Student: A phenylalanine on a target helix sits among the residues this minibinder touches. The target is a DUF4167 domain-containing protein from Rhodobacterales.

Target sequence: MDANKKTETNLEVEILVAHQNNDGLKLAELYAEAAYNSSNSDKACFFMVNAYTIALENRHPDTLSFFQSLKKYDRES

Starting binder sequence: SRELEELARRMSPEEFIEYLDERDGPGPPSPRSLQALYEFLLLFVAALDSDEAVREATRAAREYAARVEAALRQ

Structure prediction before any mutation:
Amino acid sequence: MDANKKTETNLEVEILVAHQNNDGLKLAELYAEAAYNSSNSDKACFFMVNAYTIALENRHPDTLSFFQSLKKYDRES
Amino acid sequence: SRELEELARRMSPEEFIEYLDERDGPGPPSPRSLQALYEFLLLFVAALDSDEAVREATRAAREYAARVEAALRQ
């Protein structure tokens, strides 16, 4: 059964839809959610880098929080 | 999105960044190019489905993030 893949695929689909809609604030939030839900630390880092960079470009109010989360991944790598 | 998926199977992130830089011209990355890169990287990771692809995509994303940070500080 691929139920776990469907859940992860649904979040990635939402991200792709937000890319199509050019919704930078939503994108930052979705990438951060993907990072928090990822059990793979390499993928979590990838998603948080994306969240932070998009948040920075779009002036998302949680940009600093995303940056602090990203620094945590750097120390653990 | 189908076209970007095919590019993600044929191009490295570095090659895609070169393409975006040629399109943007001199100066900081455009918001359109930021969006295109990160969509490409998501599809690249999904298509190759490997730890190496994730690390390569992360490196490219970090390098591009540094360029965005530098542009915003000016």
């Amino acid at each position: 059964m691929d139920a776990n893949k469907k859940t992860e695929t649904n979040l990635e689909v939402e991200i792709l839809v937000a890319h199509q809609n050019n919704d930078g604030l939503k994108l930052a939030e979705l990438y951060a959610e993907a990072a928090y839900n990822s059990s793979n630390s390499d993928k979590a880092c990838f998603f948080m880098v994306n969240a932070y960079t998009i948040a920075l470009e779009n002036r998302h109010p949680d940009t600093l929080s995303f940056f602090q989360s990203l620094k945590k991944y750097d120390r653990e790598s | 999105s189908r076209e970007l998926e095919e590019l993600a199977r044929r191009m490295s992130p570095e090659e895609f960044i070169e393409y975006l830089d040629e399109r943007d011209g001199p100066g900081p990355p455009s918001p359109r190019s930021l969006q295109a890169l990160y969509e490409f990287l998501l599809l690249f990771v999904a298509a190759l489905d490997s730890d190496e692809a994730v690390r390569e995509a992360t490196r490219a994303a970090r390098e591009y993030a540094a360029r965005v940070e530098a542009a915003l500080r000016q």

How do they meet?

Tutor: The binder's third and fourth helices both touch that residue, target Phe46, and cover nearby target residues including Leu16, Val49 and Thr53. Nothing here is measured: the structures are computed, and each effect on binding is a judgement drawn from the modelled interface. Substitutions are always in the binder, and each mutant is compared with the template, the best design so far.

Student: What does A57I+R62M do?

Tutor: Binder Ala57 rests on target Phe46, while binder Arg62 touches target Val49 and forms a salt bridge with Asp74. The pair is predicted to weaken binding greatly, leaving no reliable bound structure. Crowding at Phe46 or the lost charge pairing could be responsible.

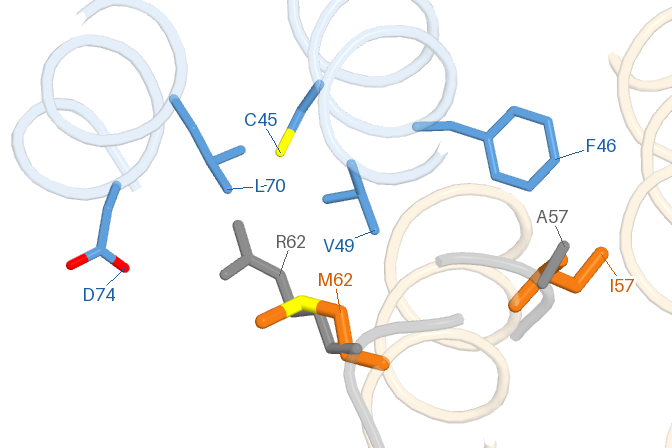
R62M and A57I near target Phe46, Val49 and Asp74, with old side chains gray, new ones orange and target residues blue. Dashes in these pictures mark polar contacts in a single prediction; the text goes by what most predictions agree on, which may be fewer bonds.

Student: And L41I+D51S+R55G+A57T?

Tutor: Binder Leu41 and Ala57 touch target Phe46. Target Asp42 lies near the binder's like-charged Asp51 and pairs with its Arg55. Predicted binding weakens sharply, and the binder's placement becomes uncertain. Glycine removes a salt bridge and may loosen the helix, perhaps outweighing any relief from charge repulsion.

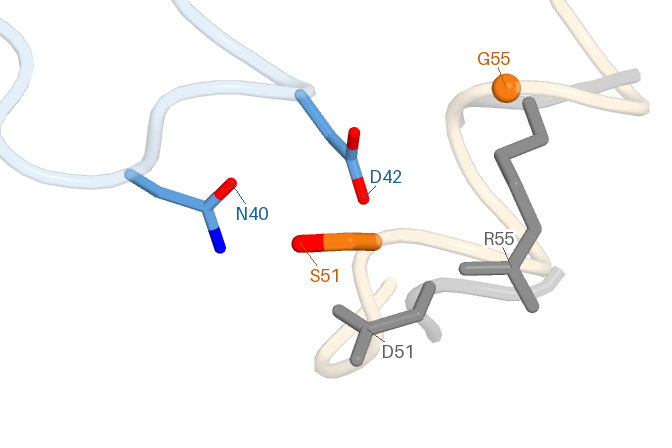
D51S and R55G, laid onto the template's pose, beside target Asn40 and Asp42.

Student: What about S1R+L43K+A65L+E69I?

Tutor: Binder Ser1 grazes target Gln20, Leu43 touches target Leu16, and Ala65 meets target Thr53. Binder Glu69 hydrogen-bonds to target Tyr52 and also touches Leu56. This mutant is predicted to weaken binding severely, with no dependable pose. Placing a charge against Leu16 and removing the hydrogen bond are both plausible costs.

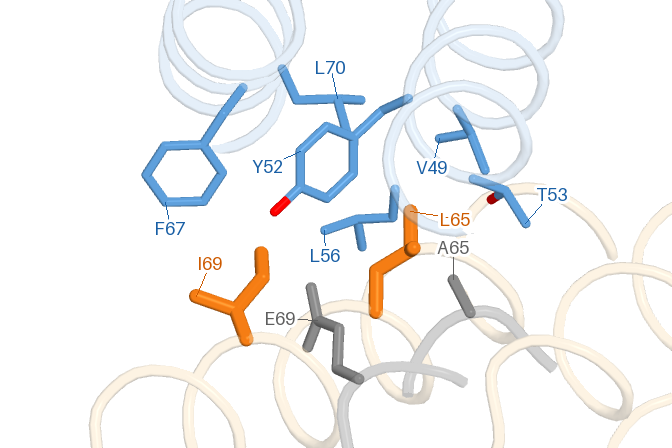
A65L and E69I with target Tyr52, Thr53 and Leu56.

Student: How does Q35R+Y38M+L41M+A70E fare?

Tutor: Binder Gln35 hydrogen-bonds to target Asn22. Binder Tyr38 lies against target Asn50, Thr53 and Ile54, hydrogen-bonding to Thr53. Binder Leu41 touches target Phe46, and Ala70 has no steady partner. Together, the substitutions are predicted to strengthen binding, and all four enter the template.

Binder Arg35 keeps the Asn22 bond and reaches target Ile54, Met38 fits against target Tyr31, Asn50 and Ile54, and Met41 stays on Phe46. Glu70 still lacks a partner. Elsewhere, binder Pro31 gains target Glu57, Leu34 gains target Thr53, and Asp51 no longer sits close to target Asp42. Flexible side chains may let the helix settle better, though no single substitution can take the credit.

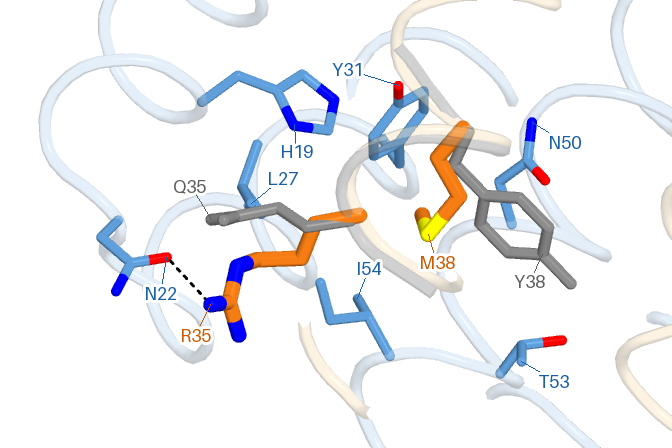
Y38M and Q35R among target Asn22, Tyr31, Asn50, Thr53 and Ile54.

Student: What happens with E39D+L43N+A57L+R62M?

Tutor: Binder Glu39 touches target Leu16 and His19, and Leu43 shares Leu16. Binder Ala57 meets target Phe46, and Arg62 meets target Val49 and Asp74. Binding is predicted to weaken greatly, and no clear arrangement emerges. Poorer coverage of Leu16 and the missing salt bridge may contribute.

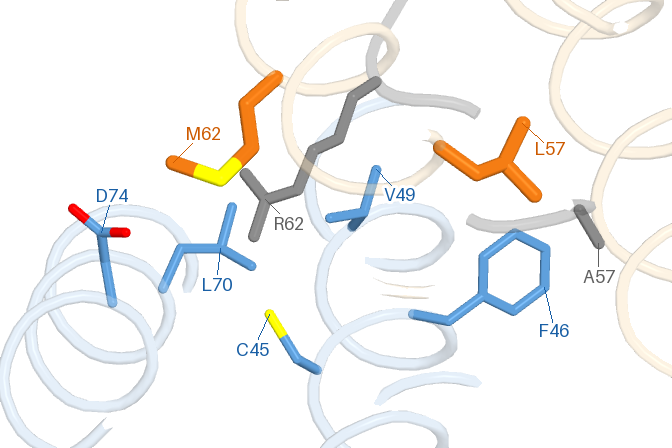
R62M and A57L near target Phe46, Val49 and Asp74.

Student: And V45I+D49E+A65S+E69L?

Tutor: Binder Val45 touches target Phe46, Asp49 brushes target Lys43, Ala65 meets target Thr53, and Glu69 bonds to target Tyr52. The prediction is much weaker binding, without a trustworthy pose. Leucine cannot keep that hydrogen bond, which is one possible cause.

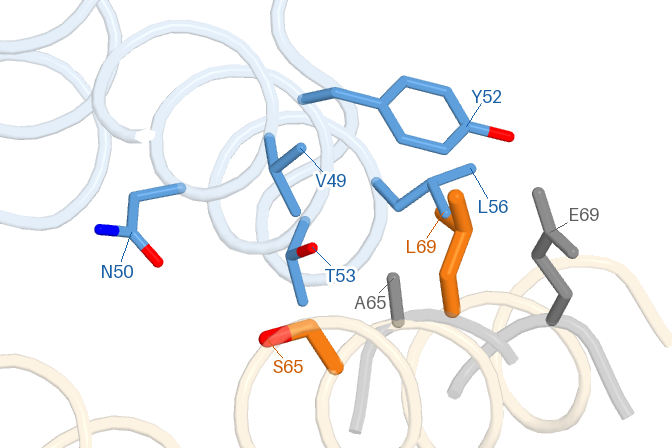
E69L and A65S, overlaid on the template's pose, with target Tyr52 and Thr53.

Student: What of M38L+L42S+V45W+E69L?

Tutor: Binder Met38 contacts target Tyr31, Asn50 and Ile54, while Leu42 covers target Glu12, Ile15 and Leu16. Binder Val45 and Glu69 meet target Phe46 and Tyr52, respectively. These substitutions are predicted to weaken binding drastically, leaving the complex unresolved. Serine probably sacrifices nonpolar contact, and tryptophan may crowd Phe46.

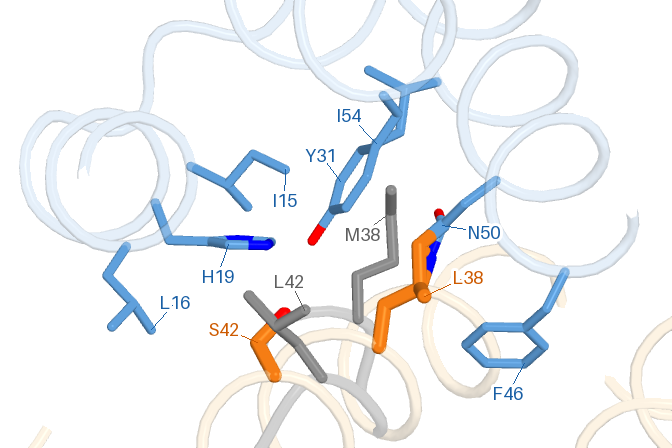
M38L and L42S with target Ile15, Leu16, Tyr31 and Ile54.

Student: How about P31H+M41Y+L42K+V54S?

Tutor: Binder Pro31 touches target Glu57, Met41 touches target Phe46, Leu42 covers the patch around target Ile15, and Val54 meets target Asp42 and Lys43. Expected binding is far weaker, with no settled placement. Burying lysine's charge on that largely nonpolar patch could be costly.

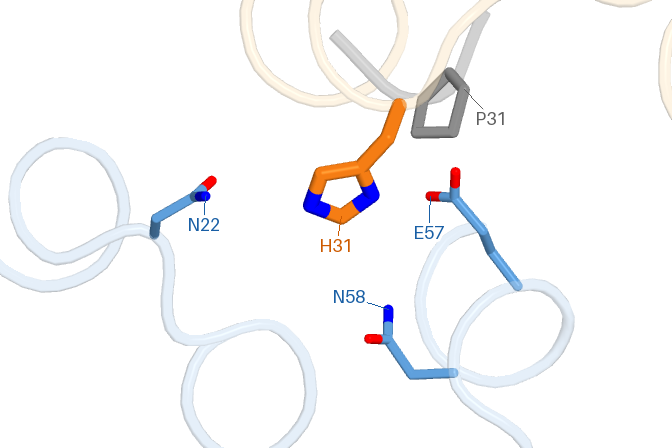
P31H, placed on the template's pose, near target Asn22, Glu57 and Asn58.

Student: What does M41Y+D49Q+R62W+V68Y do?

Tutor: Binder Met41 meets target Phe46, Asp49 skims target Lys43, Arg62 engages target Val49 and Asp74, and Val68 touches target Thr53 and Leu56. The combination is predicted to weaken binding greatly, and its contacts cannot be assigned. The aromatic rings may fit poorly, and tryptophan cannot form the salt bridge.

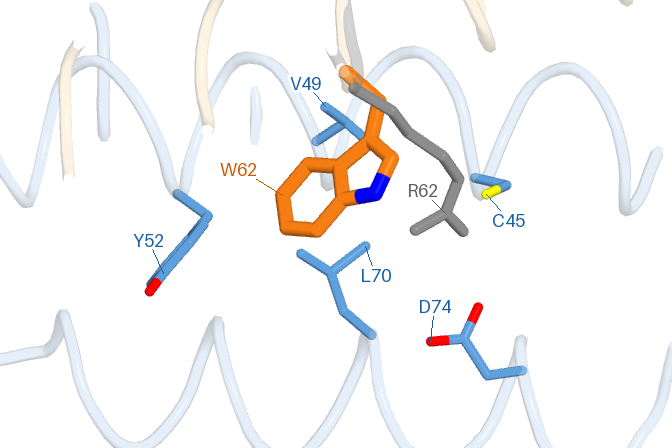
R62W, laid onto the template's pose, beside target Val49, Leu70 and Asp74.

Student: And A46G+D49R+A57L+L72K?

Tutor: Binder Ala46 and Asp49 only graze target Glu12 and Lys43, respectively. Binder Ala57 sits on target Phe46, and Leu72 on target Leu56. Computed binding weakens steeply, with no reliable pose. Possible causes include a less stable helix, crowding at Phe46 and a charge beside Leu56.

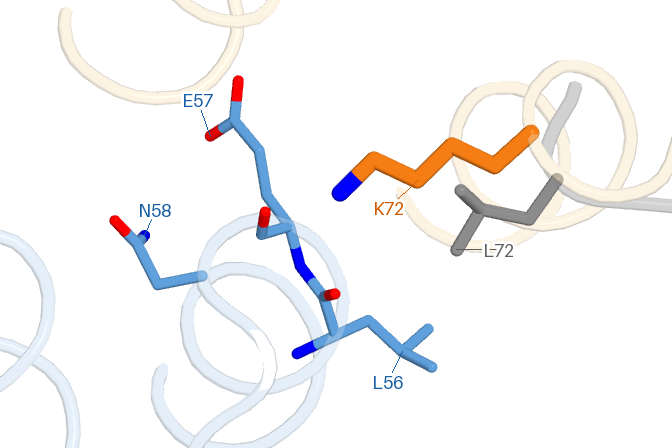
L72K, overlaid on the template's pose, near target Leu56, Glu57 and Asn58.

Student: What about R9E+A71G?

Tutor: Neither binder Arg9 nor Ala71 touches the target consistently. Predicted binding is essentially unchanged, so the template stays. The new residues also lack steady partners, which probably explains the tolerance, although binder Pro31 loses its contact with target Glu57.

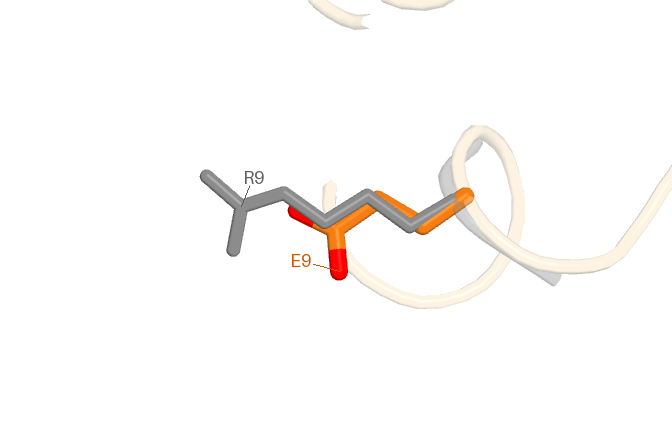
R9E, with no target residue close enough to draw.

Student: How does A46M+A65R fare?

Tutor: Binder Ala46 grazes target Glu12, and Ala65 rests on target Thr53. This pair is predicted to strengthen binding, and both join the template. Binder Met46 lies against target Glu12 and Leu16. Binder Arg65 stretches across target Val49, Tyr52, Thr53 and Leu70 to form a salt bridge with Asp74. Both seem to reach surface that alanine leaves uncovered, but their contributions cannot be separated.

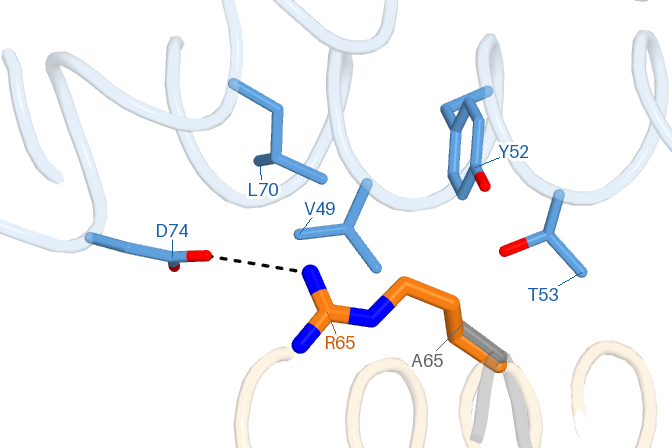
A65R with target Val49, Tyr52, Thr53, Leu70 and Asp74.

Student: What happens with L34Y+V54H?

Tutor: Binder Leu34 touches target Thr53 and Glu57, and Val54 touches target Asp42 and Lys43. Binding is predicted to weaken greatly. Both replacements keep those partners, and His54 adds target Phe46. However, hydrogen bonds from binder Arg35 to target Asn58 and from binder Met38 to target Tyr31, the latter involving backbone, disappear. Binder Asp51 gains a bond to target Asn40 but again approaches Asp42. The larger rings may shift the binder unfavorably.

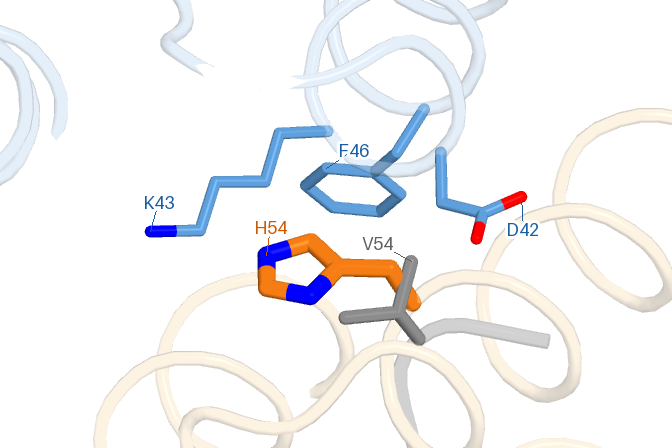
V54H beside target Asp42, Lys43 and Phe46.

Student: And A57F+A61L+R62N+L72W?

Tutor: Binder Ala57, Ala61 and Leu72 touch target Phe46, Val49 and Leu56, respectively, while Arg62 pairs with target Asp74 and bonds to Ser77. A large weakening of binding is predicted. Binder Phe57 hardly reaches Phe46, Leu61 and Asn62 touch Val49, and Trp72 has no steady partner. Binder Arg35 and Met38 gain some packing but lose their bonds to target Asn58 and Tyr31. Added bulk may displace the helix, compounding the loss of Arg62's salt bridge.

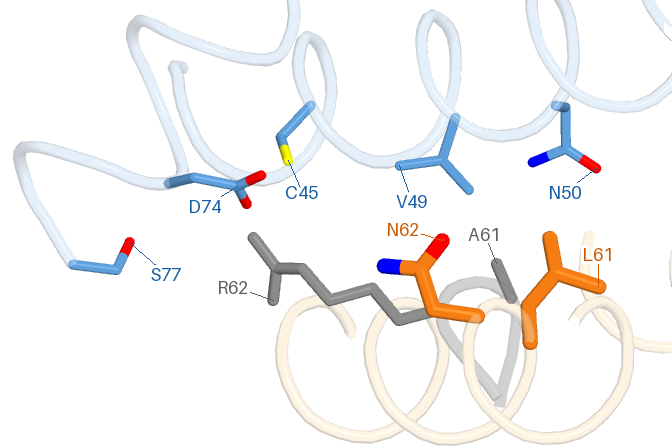
R62N and A61L near target Val49, Asp74 and Ser77.

Student: What of T58A+A61F?

Tutor: Binder Thr58 lightly brushes target Asp42, Cys45 and Phe46, and Ala61 sits against target Val49. The mutant is predicted to weaken binding severely and has no dependable pose. Position 61 may lack room for a ring, though T58A could also matter.

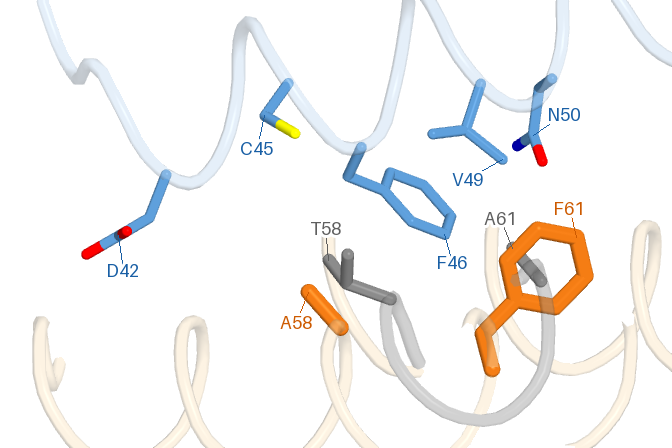
A61F and T58A with target Asp42, Cys45, Phe46 and Val49.

Student: How about L34K+V68N?

Tutor: Binder Leu34 and Val68 both touch target Thr53, and Leu34 also meets target Glu57. Modelled binding weakens sharply. Binder Lys34 only skims Glu57 despite their opposite charges, and Asn68 has no steady contact. Binder Arg35 loses target Ile54 and Asn58, and Met38 loses its bond to target Tyr31. Nonpolar packing around Thr53 may help seat both helices.

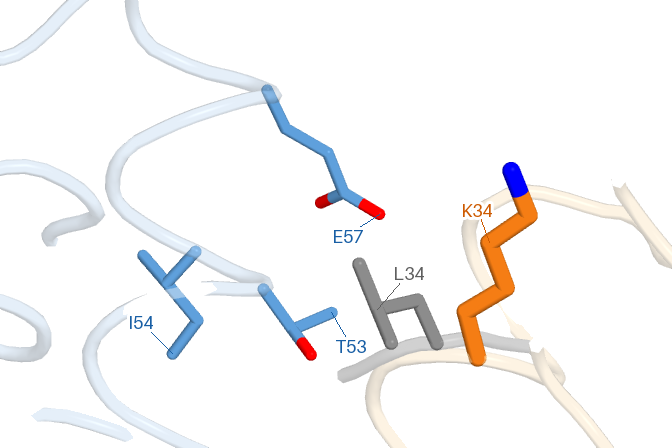
L34K near target Thr53, Ile54 and Glu57.

Student: Which design comes out best overall?

Tutor: The template carrying Q35R+Y38M+L41M+A46M+A65R+A70E, which has a confidently modelled interface and is predicted to bind far more strongly than the start.

Its sequence: SRELEELARRMSPEEFIEYLDERDGPGPPSPRSLRALMEFMLLFVMALDSDEAVREATRAAREYRARVEEALRQ

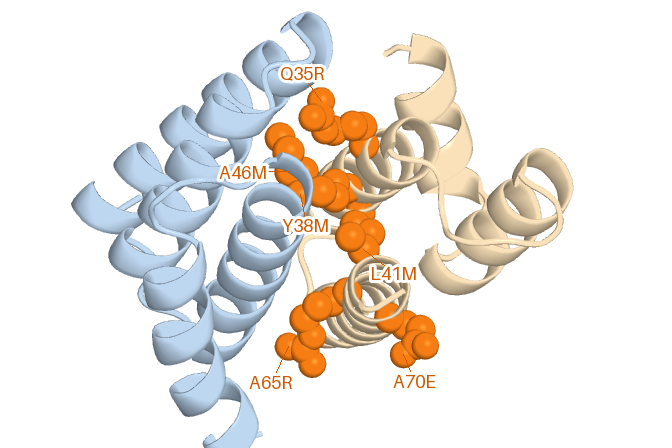
The final complex, with the target pale blue, the binder pale orange and side chains that differ from the start as orange spheres.

Student: So what does this target want from a binder?

Tutor: The predictions favor a largely nonpolar face on the binder's third helix: Leu34 on target Thr53, Met38 on target Tyr31 and Ile54, Met41 and Val45 on target Phe46, and Leu42, Leu43 and Met46 around target Leu16. On the fourth helix, they favor alanine at 57 and 61, valine at 54 and 68, and leucine at 72. Long polar side chains complete the interface, with binder Arg35 bonding to target Asn22 and Asn58, Glu69 to target Tyr52, and Arg62 and Arg65 pairing with target Asp74.

They disfavor combinations that enlarge binder positions 57 or 61, replace Arg62 or Glu69, or make the nonpolar contacts polar. Because every mutant combines substitutions, each preference at a single position remains an inference.